# Antibody Fv design against cystatin-B

The target was cystatin-B from Percomorphaceae: MLCGGTSQPVDADEQIQKICDSMKPHAEAQAGKTFDVFVAKTYTTQCVPGTNYFIKVHVGGDEHVHLRVYKKLPCNGETLELSKMLQDKRHHDPLEYF

The starting Fv, with its heavy chain (HC) and light chain (LC) each numbered sequentially: VH: QVQLLESGAELARPGASVKLSCKASGYTFANYVMQWVRQRPGQGLEWIGAINPETGNTRYSQKFKGKATLTADTSSSTASMQLSSLASEDSAVYYCARIDIGESYWGQGTSVTVSS VL: DIQMTQSPSSLSASLGGKVTITCKANQDISSLLAWYQHKPGKGPRLLIYYADKLKSGISSRFSGSGSGRDYSFSISNLEPEDAATYYCLQKRSLPFTFGGGTKLEIK

The predicted pose of the binder on its target:
């Protein structure tokens, strides 16, 4: 498996939604507001020492956010951190590396 | 690695204000929410609030709205909390923290003592 | 806000023994719960996250379990260094809330 490459976008599954649920309070703190809807739609991955997840999340109406979530390697506990968020996205805005 | 270094102990009179600081190093300060927690003598830990250092956006526990004001200065990698209208019940140890899933980083704590 | 009820508030136990502490949330927190050890003069130390995952570098004498609203934390083979106050923390929603704490004394 090559490190540094990003995957093609795929539909979010239950595992990705669980990651998003754990990041929701951090996303709300970054945005300064509450998200009543927080539904993962699609994601890409990047192989780093660990995994970067780039996740498109529906937050209500036409509004989406893009999350960058870093997951450490299993030997480092597979911990998660929200390392960046892009706001004011729409459903058709592509997930891009950021 | 990641370090959070808090300012020194504060002694204040009722009605005054104090400003506590927390200098971060070892990570990109602007990218991560900084959180604040307190512990009053003989009491448990209480979450105060959080700030996005990049934008200044804040969230507060309802108990601390009007009491605590969070700010951040990305150029110095320093988060600050101002406590206003101090009363004896505000005497506590105050921590800054970065709390992730499976990682947490805490300052050493700043003691605030409010006495007449 | 999510309320965390932690029991007991204090414990006294012998070296080599085992203790168990519980936290109950007033609503489902989906295992987004951490256990911390806190000693005076230091910041809290993360022991367990995601209810049952051991933090890297922490002794396997510490363990956690639970789901939904009900969570437990145990320390086996107690050592003198385990004397501390222990807290659960829910990270399901803001404001994050701690349990009331359990002061553990080693006799």
């Amino acid at each position: 498996m090559l490190c540094g490459g990003t995957s093609q976008p795929v539909d979010a599954d239950e595992q990705i939604q669980k990651i998003c649920d754990s990041m929701k309070p951090h996303a709300e703190a970054q945005a300064g507001k509450t998200f009543d809807v927080f539904v993962a739609k699609t994601y890409t991955t990047q192989c780093v020492p660990g995994t970067n997840y780039f996740i498109k999340v529906h937050v209500g109406g036409d509004e989406h956010v893009h999350l960058r979530v870093y997951k450490k390697l299993p030997c480092n506990g597979e911990t998660l951190e929200l390392s960046k968020m892009l706001q004011d996205k729409r459903h058709h805005d592509p997930l891009e590396y950021f | 690695q990641v370090q959070l270094l808090e300012s020194g102990a504060e002694l204040a009179r009722p009605g005054a204000s104090v400003k506590l600081s927390c200098k971060a190093s070892g990570y990109t300060f602007a990218n991560y929410v900084m959180q604040w927690v307190r512990q009053r003598p003989g009491q448990g830990l209480e979450w105060i609030g959080a700030i996005n250092p990049e934008t200044g956006n804040t969230r507060y526990s309802q108990k601390f709205k009007g009491k605590a004001t969070l700010t951040a200065d990305t150029s110095s990698s320093t988060a600050s909390m101002q406590l206003s209208s101090l009363a004896s019940e505000d005497s506590a140890v105050y921590y800054c923290a970065r709390i992730d899933i499976g990682e947490s980083y805490w300052g050493q704590g700043t003691s605030v003592t409010v006495s007449s | 806000d999510i309320q965390m009820t932690q029991s007991p508030s204090s414990l006294s136990a012998s070296l080599g023994g085992k203790v168990t502490i519980t936290c109950k949330a007033n609503q489902d927190i989906s295992s987004l719960l951490a256990w911390y050890q806190h000693k005076p003069g230091k910041g809290p130390r993360l022991l367990i996250y995601y209810a049952d995952k051991l933090k890297s570098g922490i002794s396997s004498r510490f363990s956690g379990s639970g789901s939904g609203r009900d969570y437990s934390f145990s320390i086996s083979n107690l050592e003198p260094e385990d004397a501390a106050t222990y807290y659960c923390l829910q990270k399901r929603s803001l404001p994050f809330t701690f349990g009331g704490g359990t002061k553990l004394e080693i006799k």

All structures and binding outcomes here came from computational prediction, and none was measured.

## Trial 1: LC K91T

LC K91, in CDR-L3, only grazed target P25. Note on K91T: predicted binding went up, and the variant replaced the starting design as the reference.

T91 was just as marginal a neighbor of P25, so the contacts did not explain the gain. A short, uncharged side chain may have fitted this part of the loop more easily than lysine.

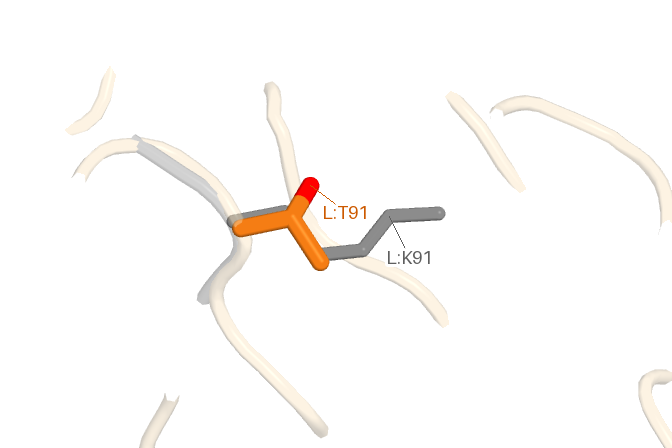
LC K91T, with the old side chain in gray and the new one in orange; target residues, blue in the close-ups, are too distant to appear here. In every panel, a dashed line is a polar contact in that particular model; the text goes by what most predictions agree on, which may be fewer bonds.

## Trial 2: LC L32H and LC L94Y

Both leucines rested against the target helix, LC L32 (CDR-L1) on S22 and LC L94 (CDR-L3) on P25 and A29. Were the binder to take on L32H and L94Y, the predicted result would be a large loss of binding. The reference was kept.

The variant could not be placed reliably on the target. Both replacements put a more polar ring where an aliphatic side chain had been, which may have spoiled the fit, but their effects could not be separated.

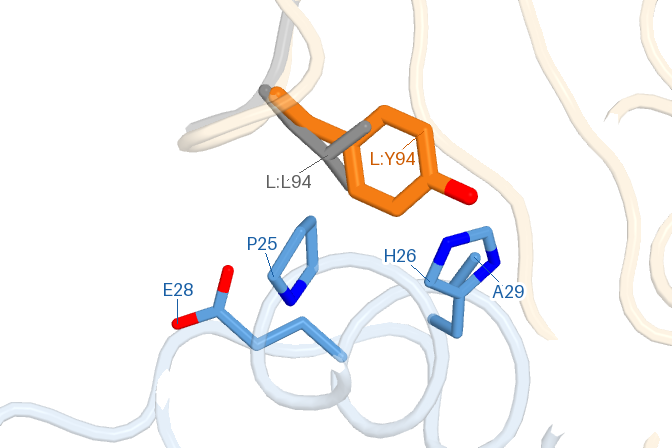
LC L94Y, with the variant overlaid on the earlier pose, beside target P25, H26, E28 and A29.

## Trial 3: HC D100T

HC D100, in CDR-H3, lay against E81 on the target strand, bringing like charges close together. The effect of D100T on predicted binding was strongly detrimental, and it was not carried forward.

T100 still packed against E81 and removed the apparent repulsion, so the contacts gave no reason for the loss. Aspartate may have helped shape CDR-H3 in a way that the β-branched threonine could not.

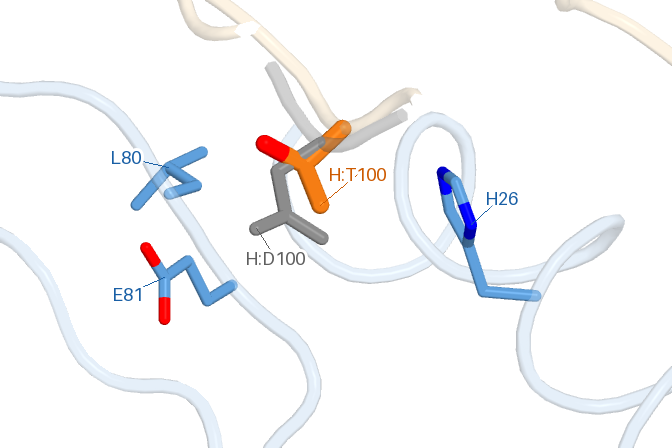
HC D100T near target H26, L80 and E81.

## Trial 4: HC T58V

HC T58, in CDR-H2, had only a glancing contact with target G32. Note on T58V: predicted binding stayed about the same, and the reference kept its threonine.

V58 was equally peripheral. Valine has nearly the shape of threonine, with a methyl in place of the hydroxyl, and that hydroxyl probably contributed little.

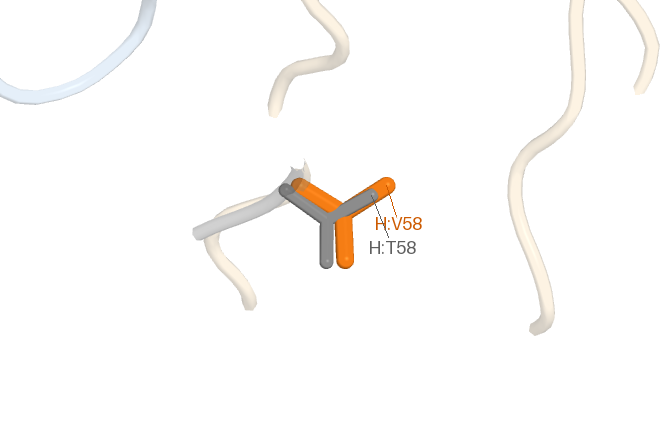
HC T58V, with no target residue near enough to be drawn.

## Trial 5: HC N57D

HC N57, in CDR-H2, hydrogen-bonded to the backbone of target Q30 and A31 at the end of the helix, and packed against A31 and G32. Were the binder to adopt N57D, binding would be expected to fall sharply. The replacement was dropped.

No dependable pose emerged. The end of a helix exposes backbone carbonyls, to which asparagine can donate hydrogen bonds. Aspartate has a similar shape but offers a negative charge and no side-chain donor, a likely cause of the loss.

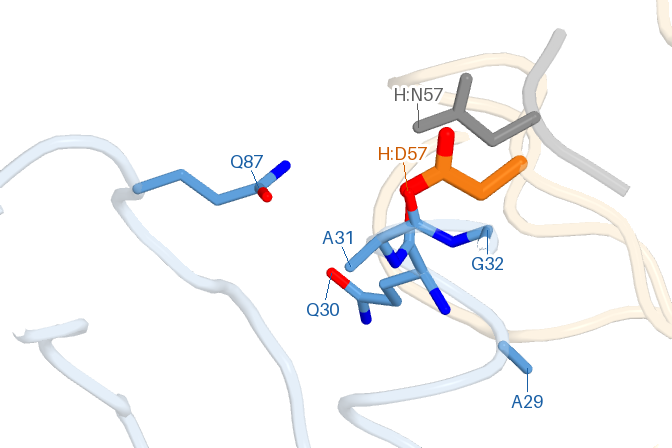
HC N57D, superimposed on the earlier pose, with target A29, Q30, A31, G32 and Q87.

## Trial 6: HC V33L and LC L94N

HC V33, in CDR-H1, packed against target A29 and Q30, while LC L94 covered P25 and A29. The effect of V33L with L94N on modelled binding was severely detrimental, so the reference stood.

The position of the Fv on the target became uncertain. The longer leucine may have crowded the helix, or the polar asparagine may have been a poor partner for proline and alanine. Either replacement could have been responsible.

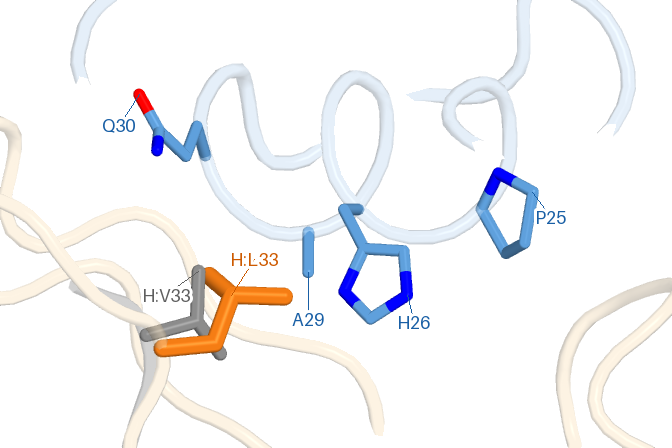
HC V33L, with the variant placed on the earlier pose, next to target P25, H26, A29 and Q30.

## Trial 7: LC L32D and LC L94Y

This pair replaced the LC leucines that touched target S22 (L32) and target P25 and A29 (L94). Note on L32D with L94Y: predicted binding went down steeply, and neither was retained.

There was no trustworthy pose to inspect. Sharing L94Y with trial 2 made the tyrosine a suspect, although it was never tested alone. An aspartate at LC 32 could also have been unfavorable so near target D21.

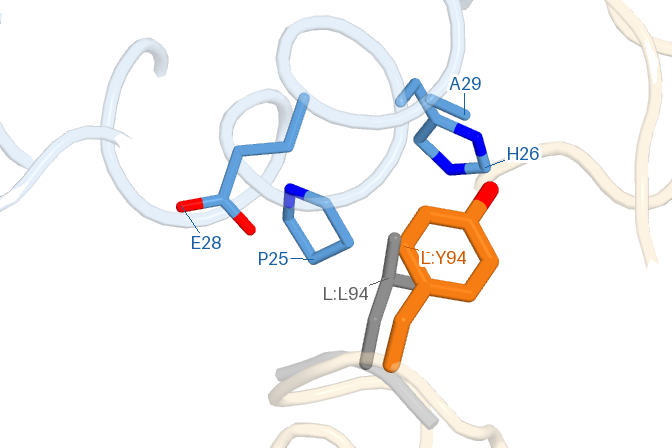
LC L94Y alongside target P25, H26, E28 and A29.

## Trial 8: HC R59L

HC R59, in CDR-H2, reached the target loop after the helix. In the reference it packed against G32 and hydrogen-bonded to T34 and the backbone of K33. Were the binder to carry R59L, the predicted result would be a loss of binding. Arginine was kept.

L59 packed against target E28, G32 and K33, but its side chain could form no hydrogen bonds. The added packing apparently did not make up for the lost polar contacts and the positive charge near E28.

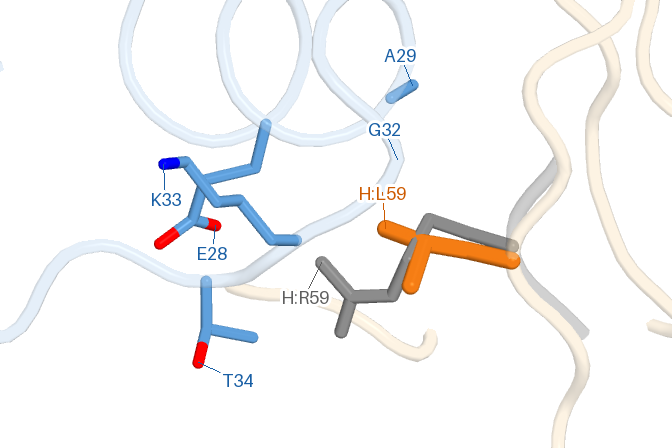
HC R59L with target E28, A29, G32, K33 and T34.

## Trial 9: HC Y32Q

HC Y32, in CDR-H1, hydrogen-bonded to target E81 and packed against E81 and S83. The effect of Y32Q on predicted binding was roughly neutral, leaving the reference unchanged.

Q32 preserved the hydrogen bond and packing with E81 but no longer touched S83. HC R98 also lost its salt bridge to E81, and HC D100 its packing there. That these losses cost so little suggested that a donor able to reach E81 mattered more than the aromatic ring.

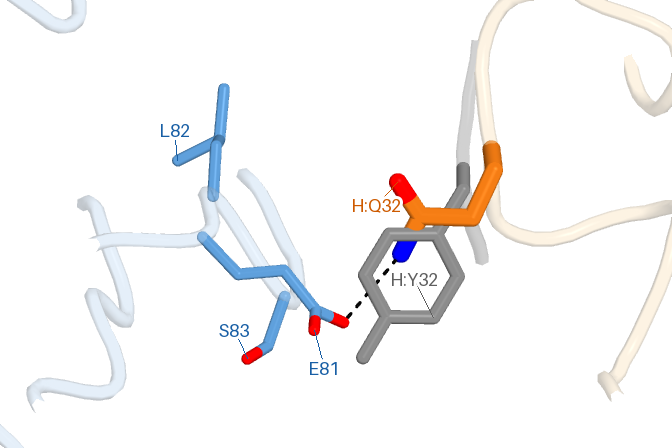
HC Y32Q beside target E81, L82 and S83.

## Trial 10: HC R59L and HC R98H

HC R59 contacted target G32, K33 and T34, and HC R98, in CDR-H3, formed a salt bridge with target E81. Note on R59L with R98H: computed binding dropped heavily, and the pair was discarded.

The prediction did not settle on a binding mode. R59L alone had cost less, so the shorter, mostly neutral histidine probably added to the damage. Since the salt bridge had disappeared with little effect in trial 9, R98 may also have supported the loop or offset the charge of HC D100.

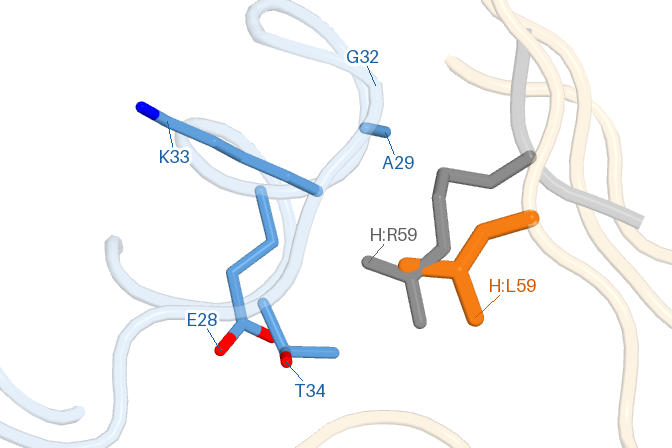
HC R59L near target E28, A29, G32, K33 and T34.

## Trial 11: LC L94W

LC L94 made nonpolar contact with P25 and A29, a turn apart on the target helix. Were the binder to take on L94W, predicted binding would be much weaker. Leucine stayed in the reference.

The variant had no reliable pose, and here a single replacement was responsible. Tryptophan is also hydrophobic, so its bulk and rigid shape were the likelier problem. Together with the earlier tyrosine and asparagine variants, this was consistent with a site suited to a medium aliphatic side chain.

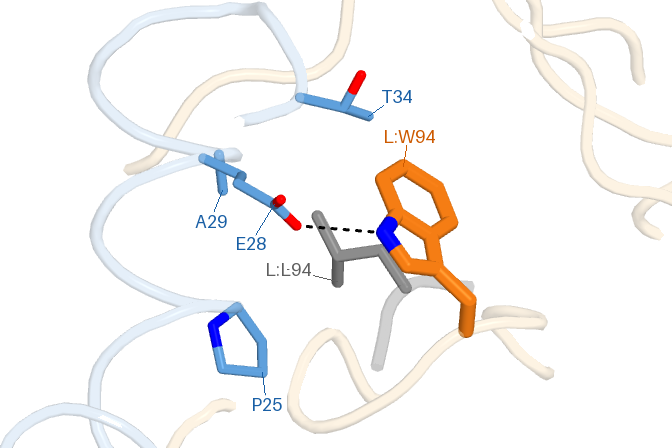
LC L94W with target P25, E28, A29 and T34.

## Trial 12: HC Y32N and HC R59N

HC Y32 engaged target E81 and S83, while HC R59 engaged G32, K33 and T34 on the other side of the site. The effect of Y32N with R59N on predicted binding was strongly detrimental, and the reference was retained.

No convincing complex was obtained. Asparagine can donate hydrogen bonds, but it is much shorter than either original residue and may have fallen short of their partners. The share of each replacement remained unknown.

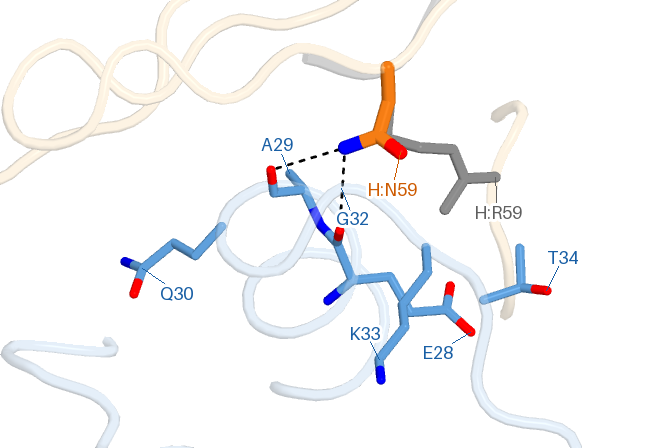
HC R59N among target E28, A29, Q30, G32, K33 and T34.

## Trial 13: HC N52F and LC S93A

HC N52, in CDR-H2, packed against target Q30 and hydrogen-bonded to its backbone. LC S93, in CDR-L3, only brushed target P25. Note on N52F with S93A: predicted binding went up, and the variant became the reference.

F52 packed against Q30 without the hydrogen bond, and A93 remained at the fringe of P25. Packing was lost between HC V33 and target Q30, HC N57 and target A31, and HC R59 and target G32. The contacts therefore did not account for the gain. The phenyl ring may have covered Q30 better, but neither replacement was tested alone.

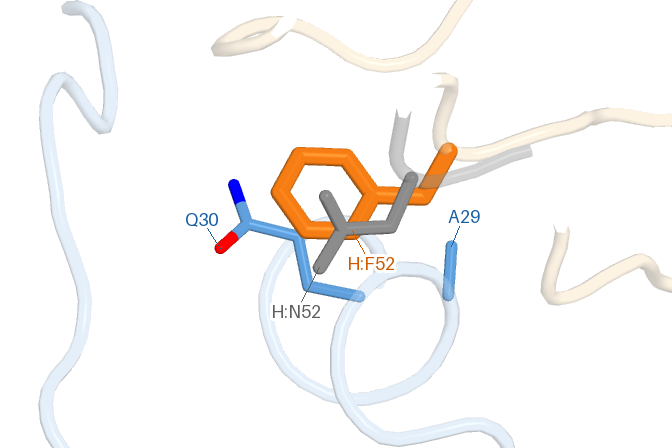
HC N52F next to target A29 and Q30.

## Trial 14: HC G102Q

HC G102, in CDR-H3, made scant contact with target T79. Were the binder to acquire G102Q, a large loss of binding would be expected. The reference kept its glycine.

The variant could not be positioned with confidence. Glycine permits backbone angles and close approaches that other residues do not. A side chain here may have disturbed neighboring HC I101, which paired its backbone with target L80.

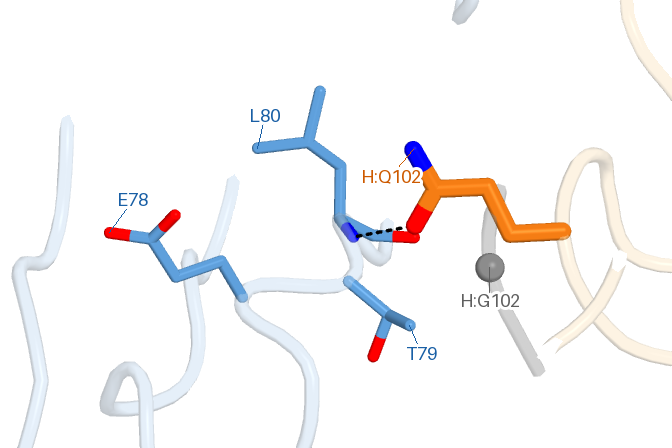
HC G102Q near target E78, T79 and L80.

## Trial 15: HC Y32T

In the updated reference, HC Y32 still hydrogen-bonded to target E81 and lay against E81 and S83. The effect of Y32T on predicted binding was detrimental, so tyrosine was kept.

T32 made no consistent contact with the target, and HC R98 and D100 lost their interactions with E81. Elsewhere, HC N57 regained packing on target A31, and HC R59 regained G32 and formed a salt bridge with E28, without offsetting the loss. Unlike glutamine, threonine was probably too short to reach E81.

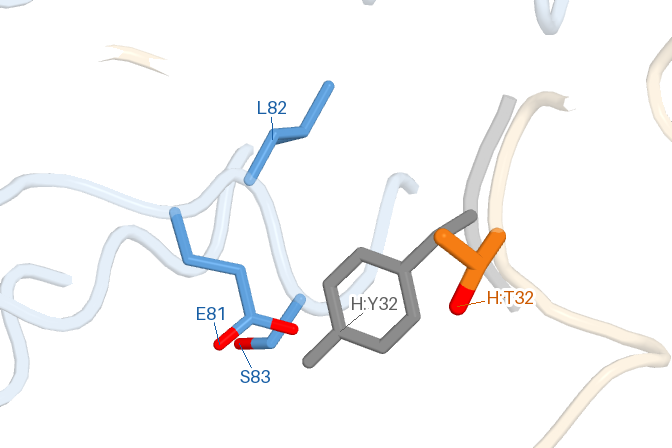
HC Y32T with target E81, L82 and S83.

## Trial 16: HC G102D

HC G102 sat at the edge of contact with target T79. Note on G102D: predicted binding went down sharply, and the reference was unchanged.

The pose was again unresolved. Negative charge near target E78 may have contributed, but neutral glutamine had also been very costly. The simpler inference was that this position needed glycine's small size or backbone freedom.

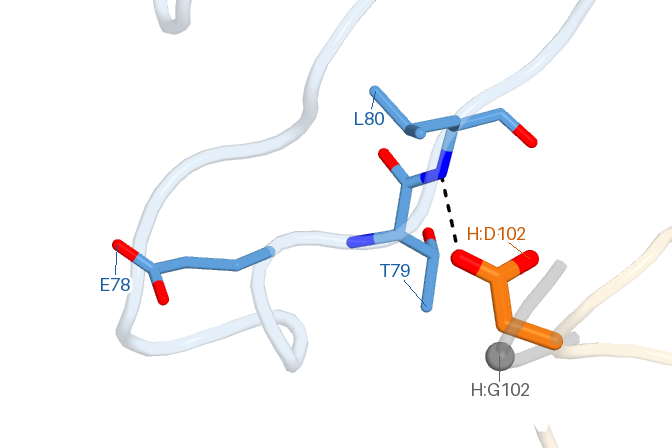
HC G102D beside target E78, T79 and L80.

## Overall best design

The best design came from trial 13 and carried LC K91T, HC N52F and LC S93A. It had a confidently modelled interface and was predicted to bind far better than the start.

Its sequence was: VH: QVQLLESGAELARPGASVKLSCKASGYTFANYVMQWVRQRPGQGLEWIGAIFPETGNTRYSQKFKGKATLTADTSSSTASMQLSSLASEDSAVYYCARIDIGESYWGQGTSVTVSS VL: DIQMTQSPSSLSASLGGKVTITCKANQDISSLLAWYQHKPGKGPRLLIYYADKLKSGISSRFSGSGSGRDYSFSISNLEPEDAATYYCLQTRALPFTFGGGTKLEIK

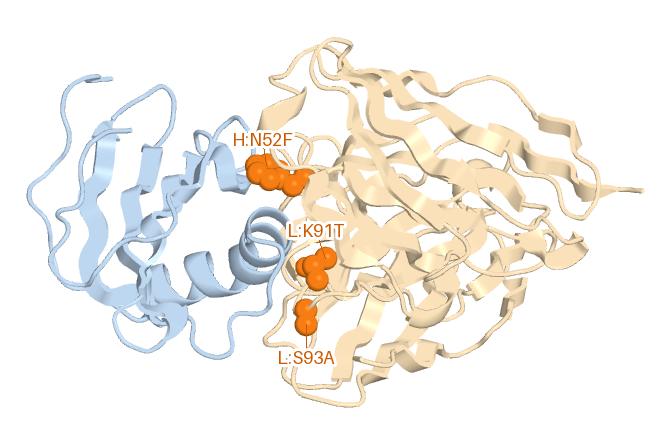
The final complex, with the target in pale blue, the binder in pale orange and the side chains that differ from the start as orange spheres.

## What the predictions favored against this target

Along the target helix, the predictions favored nonpolar packing: LC L32 on D21 and S22, LC L94 and F96 on P25, and LC L94 and HC V33 on A29. LC 94 appeared to need a medium aliphatic side chain. Phenylalanine at HC 52, against target Q30, was favored together with alanine at LC 93, and threonine was preferred to lysine at LC 91.

Polar contacts appeared to depend on suitable donors. The predictions favored asparagine at HC 57 for the target Q30 backbone, and tyrosine or glutamine at HC 32 for target E81. Arginine was preferred at HC 59, although it had no steady contact in the best design.

CDR-H3 bridged the helix and strand. I99 and I101 made backbone hydrogen bonds to target H26 and L80, respectively, and R98 formed a salt bridge with E81. The predictions favored keeping HC D100, despite its charge, and HC G102, despite its minimal contact.

The changes they argued against were a bulky ring at LC 94, an acid at HC 57, a short side chain at HC 32, leucine at HC 59, threonine at HC 100 and an added side chain at HC 102.